Designing a nanobody against a pterin dehydratase

The target is 4a-hydroxytetrahydrobiopterin dehydratase from Methanomicrobiales, possibly one domain of the full protein. The site combines its N-terminal loop region with neighbouring helices and offers both hydrophobic and polar side chains. Every structure and binding outcome here comes from prediction, and none from experiment.

Target sequence: MECTPDQEGLAPLTRREIADLKSQVPDWRIEEGRLIRRFETAHFMDSIALVTEIARIAKEQEHYPDIRITEYRHVDVIWYSYRYGGITQNDLIMAAKVSAFAQSRSL

Starting nanobody: QVQLVETGGGLVQAGGSLRLSCATSGFDFSKNILGWYRQAPGKERELVASILTSRSTTYADSVKGRFTISRDNAKNTISLEMNSLKPDDTAVYYCNIGTLAGAPPDNWGQGTQVTVSS

Modelled complex:
Amino acid sequence: MECTPDQEGLAPLTRREIADLKSQVPDWRIEEGRLIRRFETAHFMDSIALVTEIARIAKEQEHYPDIRITEYRHVDVIWYSYRYGGITQNDLIMAAKVSAFAQSRSL
Amino acid sequence: QVQLVETGGGLVQAGGSLRLSCATSGFDFSKNILGWYRQAPGKERELVASILTSRSTTYADSVKGRFTISRDNAKNTISLEMNSLKPDDTAVYYCNIGTLAGAPPDNWGQGTQVTVSS
């Protein structure tokens, strides 16, 4: 699926709706109303490379995550729609695209 | 066994309307994304519209404002209301289970032909 532009009927998903779709993004957790996955890398430059690839995926869909690198090797990717104050369908679509990328790279 | 049966296609003049229907069985309809796809001769099958369990919808840019997808969880059906049809909308239309990312399952029905004359 492709992300929907912001003006076209986006709304936060309910907890039930997220639960129904969660099986397609099993490596992502819900924490404080955000959809989060932590990646572990071997070296700092691997963390930067991962962030760069995720950024390219985000740019293609024009929907962007929060990204955090901690302890040089922990990469948190966080989906949340600030305009709507919750997790929308676009956040789940993006989490699924990042998961497909990660699977293709054996991450 | 998943089954998907598309109906409602036909020949229509440009600017006309059609309503497609998809009867489904063999899976939990209420917990799945559903989508309409189309394939024109010599082209790859493309996603036209999707509807999530929340009834949130997405559309290909080429059909936005003209097509409307809907679902009826009581009848396990989805529909595609097509308005302001153009010759470029000529294709075989299919329904299927949708995915957030990746290809839909390989359980295609026969589809329904939509032909838009100029």
């Amino acid at each position: 699926m492709e992300c929907t532009p912001d003006q076209e009927g986006l709304a936060p998903l309910t907890r039930r709706e997220i639960a129904d779709l969660k099986s397609q993004v099993p490596d992502w957790r819900i924490e404080e109303g955000r959809l989060i996955r932590r990646f572990e890398t071997a070296h700092f430059m691997d963390s930067i490379a991962l962030v760069t690839e995720i950024a390219r995926i985000a740019k293609e869909q024009e929907h962007y995550p929060d990204i955090r690198i901690t302890e040089y090797r922990h990469v948190d990717v966080i989906w949340y729609s600030y305009r709507y104050g919750g997790i929308t369908q676009n956040d789940l679509i993006m989490a699924a695209k990042v998961s497909a990328f990660a699977q293709s790279r054996s991450l | 066994q998943v089954q998907l049966v598309e109906t409602g296609g036909g020949l229509v003049q440009a600017g006309g309307s059609l309503r497609l229907s998809c009867a489904t069985s063999g899976f939990d309809f209420s917990k799945n994304i559903l989508g309409w796809y189309r394939q024109a001769p010599g082209k790859e099958r493309e996603l036209v519209a999707s509807i999530l369990t929340s009834r949130s919808t997405t559309y290909a840019d080429s059909v936005k404002g003209r097509f409307t997808i809907s679902r009826d969880n009581a009848k396990n059906t989805i529909s595609l209301e097509m308005n302001s049809l153009k010759p470029d909308d000529t294709a075989v239309y299919y329904c299927n289970i949708g995915t957030l990312a990746g290809a839909p399952p390989d359980n295609w029905g026969q589809g329904t032909q939509v032909t838009v004359s100029s």

Residues are numbered sequentially along each chain, not by an antibody scheme. All replacements are in the binder's recognition loops, the CDRs. Each mutant is made from the running best and compared with it, beginning with the starting nanobody.

1. What does A101V do in CDR3? Result: It is predicted to impair binding. The binder's Ala101 rests against target Ala96 and Lys97, but with valine no reliable complex emerges. A branched side chain may need more room than this spot allows.

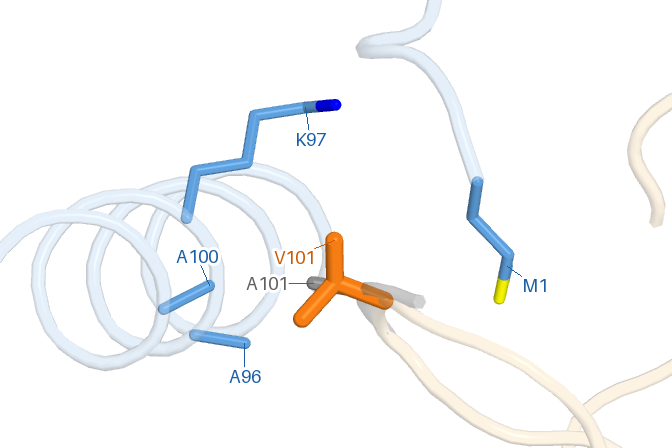
A101V near target Ala96 and Lys97, with the old side chain gray, the new one orange and target residues blue. The close-ups each come from a single predicted structure, whose polar contacts are dashed; the text follows the consensus of the predictions, so the two can differ.

2. How does A101P fare at the same position? Result: The mutant comes out behind in the prediction. Its placement is uncertain, so alanine's contacts with target Ala96 and Lys97 cannot be confirmed for proline. The ring adds bulk and restricts the backbone, and either could disturb CDR3.

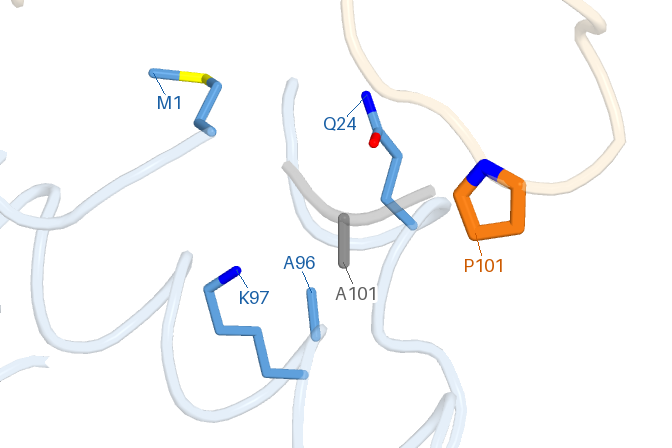
A101P laid onto the earlier design's pose, near target Ala96 and Lys97.

3. What about A101L? Result: This mutant is predicted to bind worse, and it has no dependable pose. Valine, proline and leucine differ in shape but are all larger than alanine, which suggests limited space beside target Ala96 and Lys97. Ala101 stays.

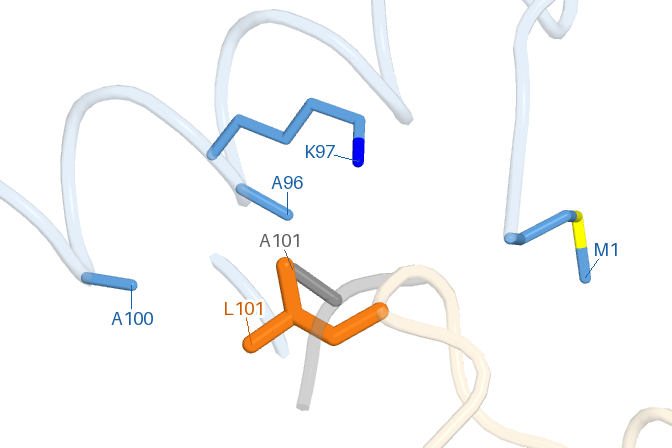
A101L near target Ala96 and Lys97.

4. What follows from L52F in CDR2? Result: The replacement is predicted to improve binding. Leucine touches target Met1 and Gln89, while phenylalanine keeps both and also reaches Leu21 and Ile93. The broader ring plausibly covers more hydrophobic surface. Nearby, binder Ser54 trades packing against target Glu17 for a backbone hydrogen bond to it. This mutant becomes the running best.

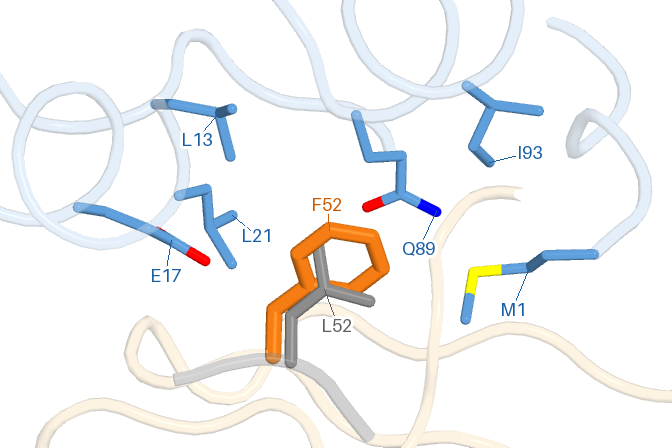
L52F among target Met1, Leu21, Gln89 and Ile93.

5. How do K31T in CDR1 and T58D in CDR2 act together? Result: The pair comes out far behind in the prediction. Binder Lys31 lies against target Asp20, and binder Thr58 grazes target Met1, Glu2, Thr4 and Gln89. The mutant cannot be placed with confidence. Removing a positive charge near Asp20 or adding a negative one near Glu2 could hurt, but the two effects cannot be separated.

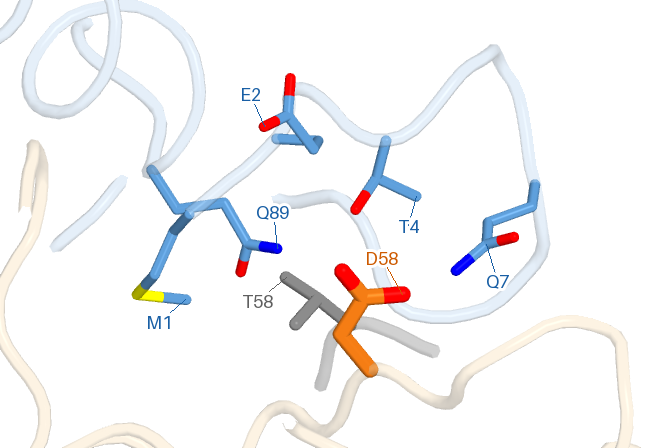
T58D near target Met1, Glu2, Thr4 and Gln89.

6. What happens with I33R in CDR1? Result: It is predicted to impair binding severely. The binder's Ile33 sits against target Met1 and Leu21, whereas arginine yields no trustworthy complex. These nonpolar neighbours offer nothing to compensate a charge, a likely reason for the loss.

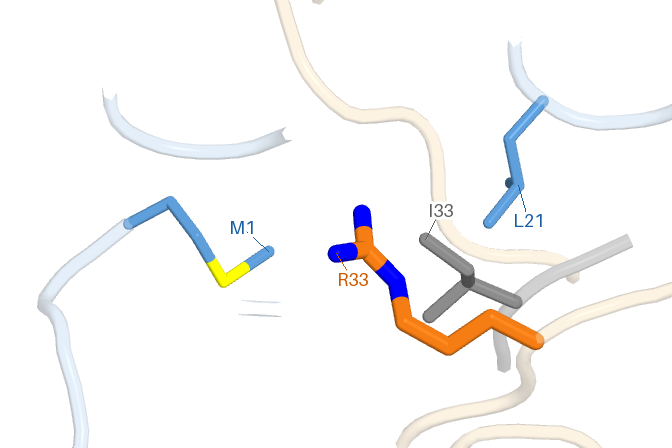
I33R beside target Met1 and Leu21.

7. What is the effect of T53S with T57I in CDR2? Result: The mutant is predicted to bind better. Binder Thr53 only brushes target Glu17, but serine hydrogen-bonds to it. Ile57 keeps threonine's backbone hydrogen bond to target Gln89. Binder Arg55 gains a salt bridge with target Glu17 and packs against Leu13 and Thr14, while binder Leu47 loses target Met1 and binder Phe52 loses Met1 and Gln89. The loop seems to resettle around Glu17, though neither replacement can take sole credit. Both are carried forward.

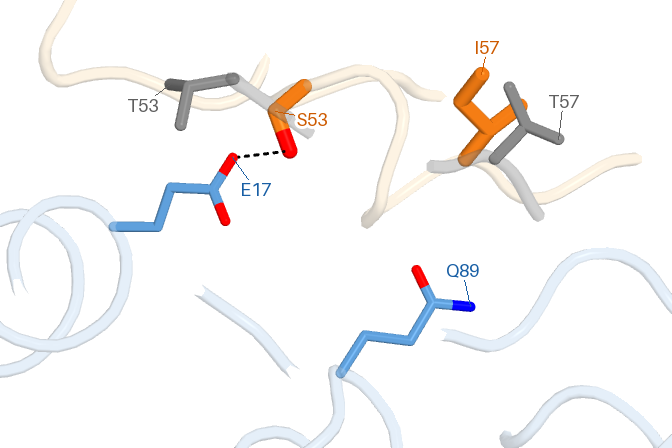
T53S and T57I with target Glu17 and Gln89.

8. How does CDR2 respond to S50P with R55Y? Result: Predicted binding is much worse. Binder Ser50 hardly meets target Met1, but Arg55 lies along target Ala11, Leu13 and Thr14 and pairs with Glu17. No convincing pose is found for the mutant. Tyrosine cannot supply that salt bridge, and proline may distort the start of the loop, so either could be responsible.

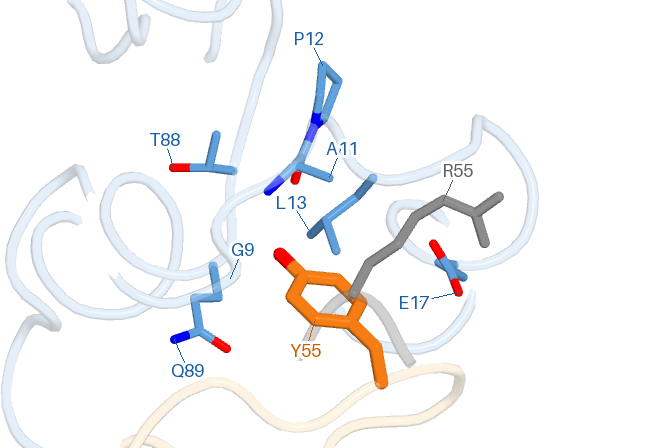
R55Y laid onto the earlier design's pose, near target Ala11, Leu13 and Glu17.

9. What do F52R in CDR2 and L100I in CDR3 do together? Result: They are predicted to impair binding greatly. Binder Phe52 lies against target Glu17, Asp20 and Leu21. Binder Leu100 contacts target Gln24, Leu92, Ile93 and Ala96, and its backbone hydrogen-bonds to Met1 and Gln24. The mutant's pose is unresolved. Arginine may suit Leu21 poorly, or isoleucine's branch near the backbone may spoil the fit of CDR3.

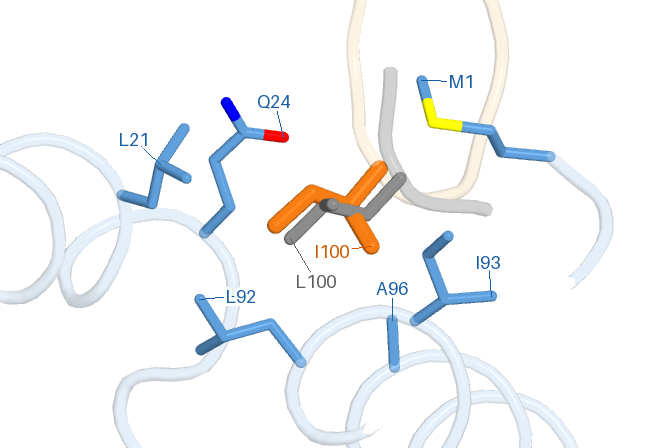
L100I near target Met1, Gln24, Leu92, Ile93 and Ala96.

10. How does K31N fare in CDR1? Result: It comes out behind in the prediction. Lysine and asparagine both make only glancing contact with target Asp20, and binder Arg55 loses its contact with target Thr14. These small shifts explain little. Lysine's charge may help near the acidic Asp20, which would also fit the mutant containing K31T.

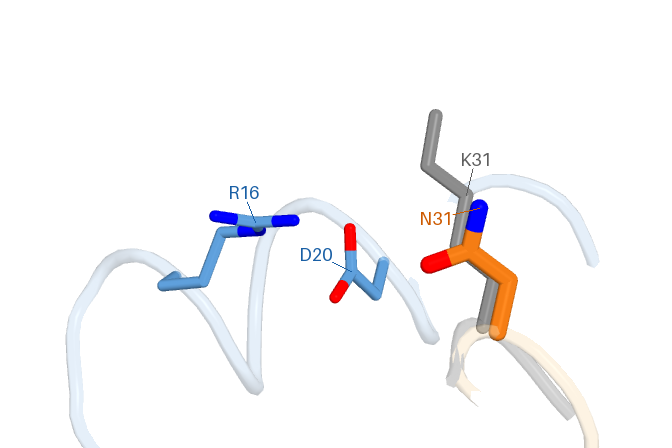
K31N near target Arg16 and Asp20.

11. What does S56F do in CDR2? Result: This mutant is predicted to bind far better. Serine touches and hydrogen-bonds to target Gln89. Phenylalanine gives up the bond but nestles among target Met1, Leu13, Leu21, Gln89 and Ile93, and binder Thr58 now meets Met1. Binder Leu100 loses its backbone bond to target Met1 and its packing with Ile93 and Ala96. Covering this largely hydrophobic patch appears to outweigh those losses, and the mutant becomes the running best.

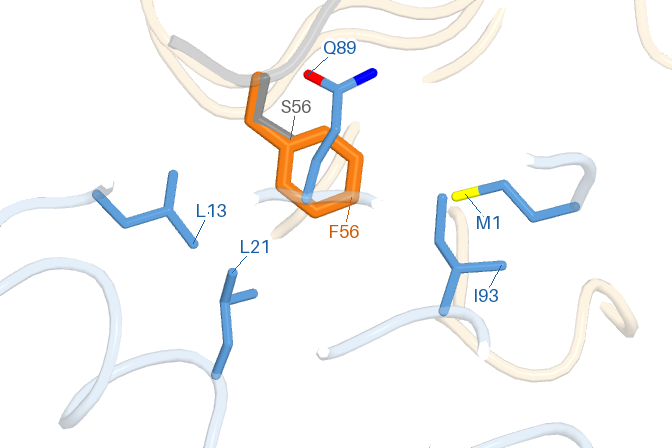
S56F among target Met1, Leu13, Leu21, Gln89 and Ile93.

12. What comes of S53K with I57Y in CDR2? Result: Predicted binding is about unchanged. Lys53 exchanges serine's hydrogen bond to target Glu17 for packing against it and a salt bridge with Asp20. Tyr57 loses the backbone bond to target Gln89. Binder Arg55 moves from target Leu13 and Thr14 to the backbone of Pro12, binder Phe56 trades Met1 for Glu17, and binder Leu100 regains its bond to Met1. Gains and losses may cancel, and neither replacement is kept.

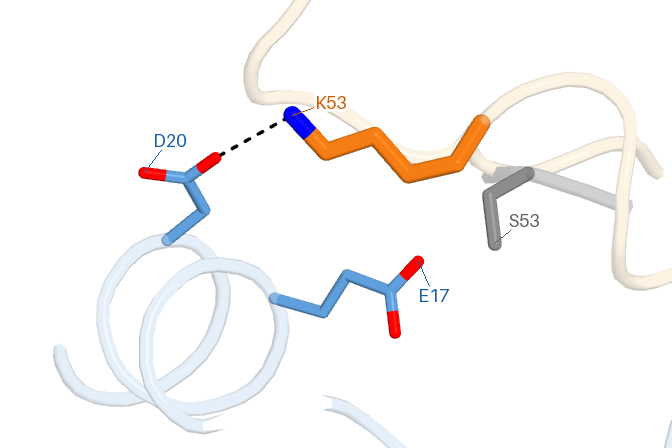
S53K near target Glu17 and Asp20.

13. How does F52L in CDR2 fare alongside G98S in CDR3? Result: The mutant comes out roughly level in the prediction. Leucine contacts target Glu17 and Leu21 just as phenylalanine does. Binder Gly98 skims target Gln24, and serine skims Met1 instead. With binder Phe56 now covering Leu21 and Ile93, the ring at 52 may matter less than it did earlier. The running best stands.

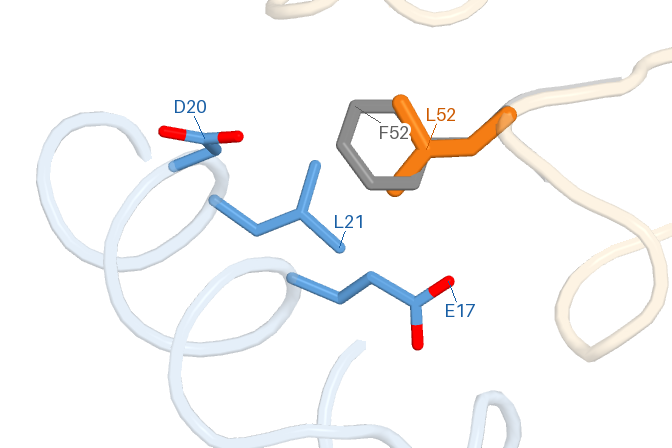
F52L near target Glu17, Asp20 and Leu21.

14. What about F52W with S53R in CDR2? Result: The pair is predicted to bind much worse. Tryptophan still touches target Glu17 and Leu21, and Arg53 swaps serine's bond to Glu17 for a salt bridge with Asp20. Binder Arg55 leaves target Leu13 and Thr14 for the backbone of Ala11, and binder Phe56 loses Ile93, although binder Leu100 recovers Met1 and Ala96. Two bulkier neighbours may crowd the loop, but the contacts do not clearly explain so large a drop.

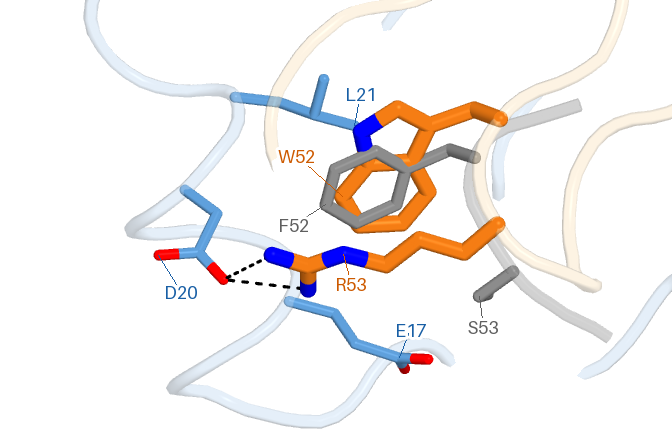
F52W and S53R near target Glu17, Asp20 and Leu21.

15. What follows from T58S in CDR2 with G98E in CDR3? Result: The mutant comes out ahead in the prediction. Binder Thr58 rests on target Met1, whereas serine hydrogen-bonds to Thr4 and Gln89, perhaps because losing a methyl group frees its hydroxyl to turn. Glu98 packs against target Met1, where glycine only grazes Gln24. Binder Arg55 adds target Ala11, and binder Leu100 regains Ile93 and its backbone bond to Met1. Either replacement may contribute, and both enter the running best.

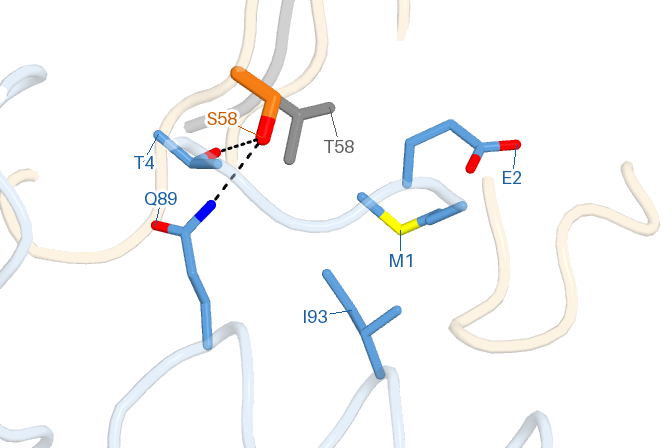
T58S near target Met1, Thr4 and Gln89.

16. What does F52G do in CDR2? Result: It is predicted to impair binding sharply. Phenylalanine's packing against target Glu17 and Leu21 disappears, and glycine makes no lasting contact. Binder Lys31 loses target Asp20, Ser53 loses its bond to Glu17, and Arg55 loses Ala11. New hydrogen bonds from binder Ser54, Arg55 and Thr99 to target Glu17, Pro12 and Met1, respectively, do not compensate. A substantial side chain at 52 seems needed to fill space and steady the loop.

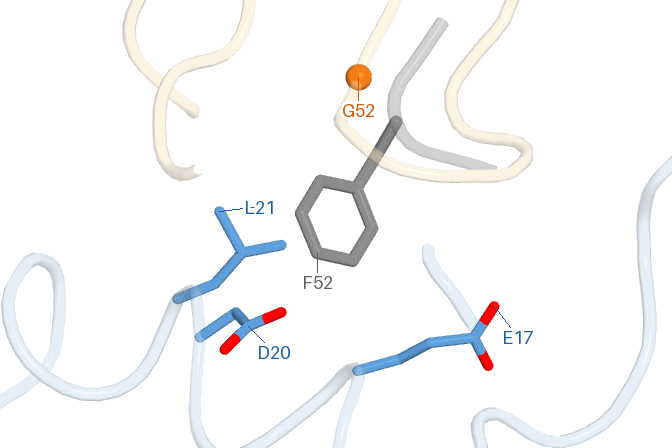
F52G near target Glu17, Asp20 and Leu21.

17. How does E98P fare in CDR3? Result: Predicted binding stays about the same. Proline lies against target Met1 as glutamate does, suggesting that the negative charge is dispensable. Binder Ala101 gains target Ala96, while binder Phe56 loses Ile93 and Ser58 loses its bond to Gln89. Glu98 is retained.

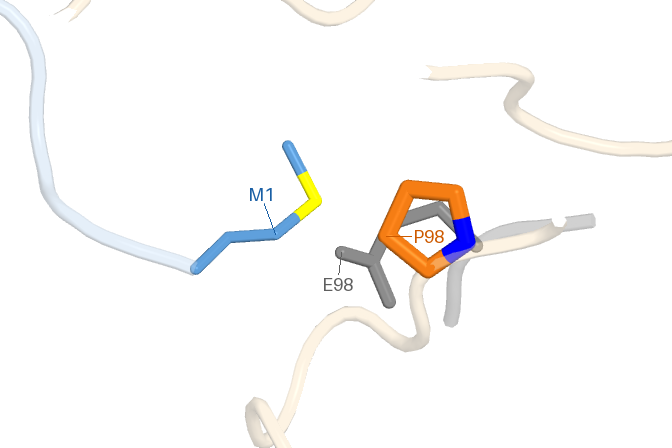
E98P beside target Met1.

The best design overall is mutant 15, which carries L52F, T53S, S56F, T57I, T58S and G98E. It is predicted to bind far better than the starting nanobody, with a confidently modelled interface.

Final nanobody: QVQLVETGGGLVQAGGSLRLSCATSGFDFSKNILGWYRQAPGKERELVASIFSSRFISYADSVKGRFTISRDNAKNTISLEMNSLKPDDTAVYYCNIETLAGAPPDNWGQGTQVTVSS

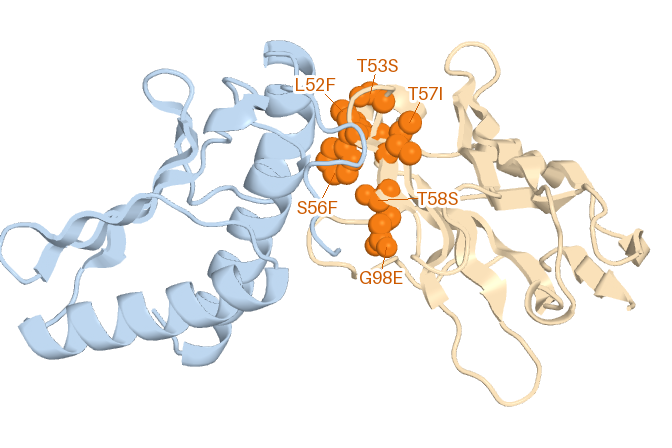
The final complex, with the target pale blue, the binder pale orange and the side chains that differ from the start as orange spheres.

For this target, the predictions favor a hydrophobic centre built mainly from CDR2. Phenylalanine at binder position 56, the largest gain from a single replacement, covers target Met1, Leu13, Leu21 and Ile93. Position 52 suits phenylalanine against target Glu17 and Leu21, with leucine apparently tolerated once Phe56 is present. Binder Ile33 also covers Leu21, and Leu100 packs against target Leu92 and Ile93 while its backbone bonds to Met1 and Gln24.

Around that centre, the favored design places binder Arg55 and Ser53 at target Glu17, binder Lys31 near target Asp20, and the small hydroxyl side chain of binder Ser58 at target Thr4 and Gln89. Position 57 binds Gln89 through its backbone in the model, and position 98 accepts glutamate or proline against Met1.

The predictions argue against arginine at binder position 33, glycine at 52, asparagine at 31, and valine, proline or leucine in place of Ala101. The pairs K31T with T58D, S50P with R55Y, F52R with L100I, and F52W with S53R are also best avoided, although the blame within each is unresolved.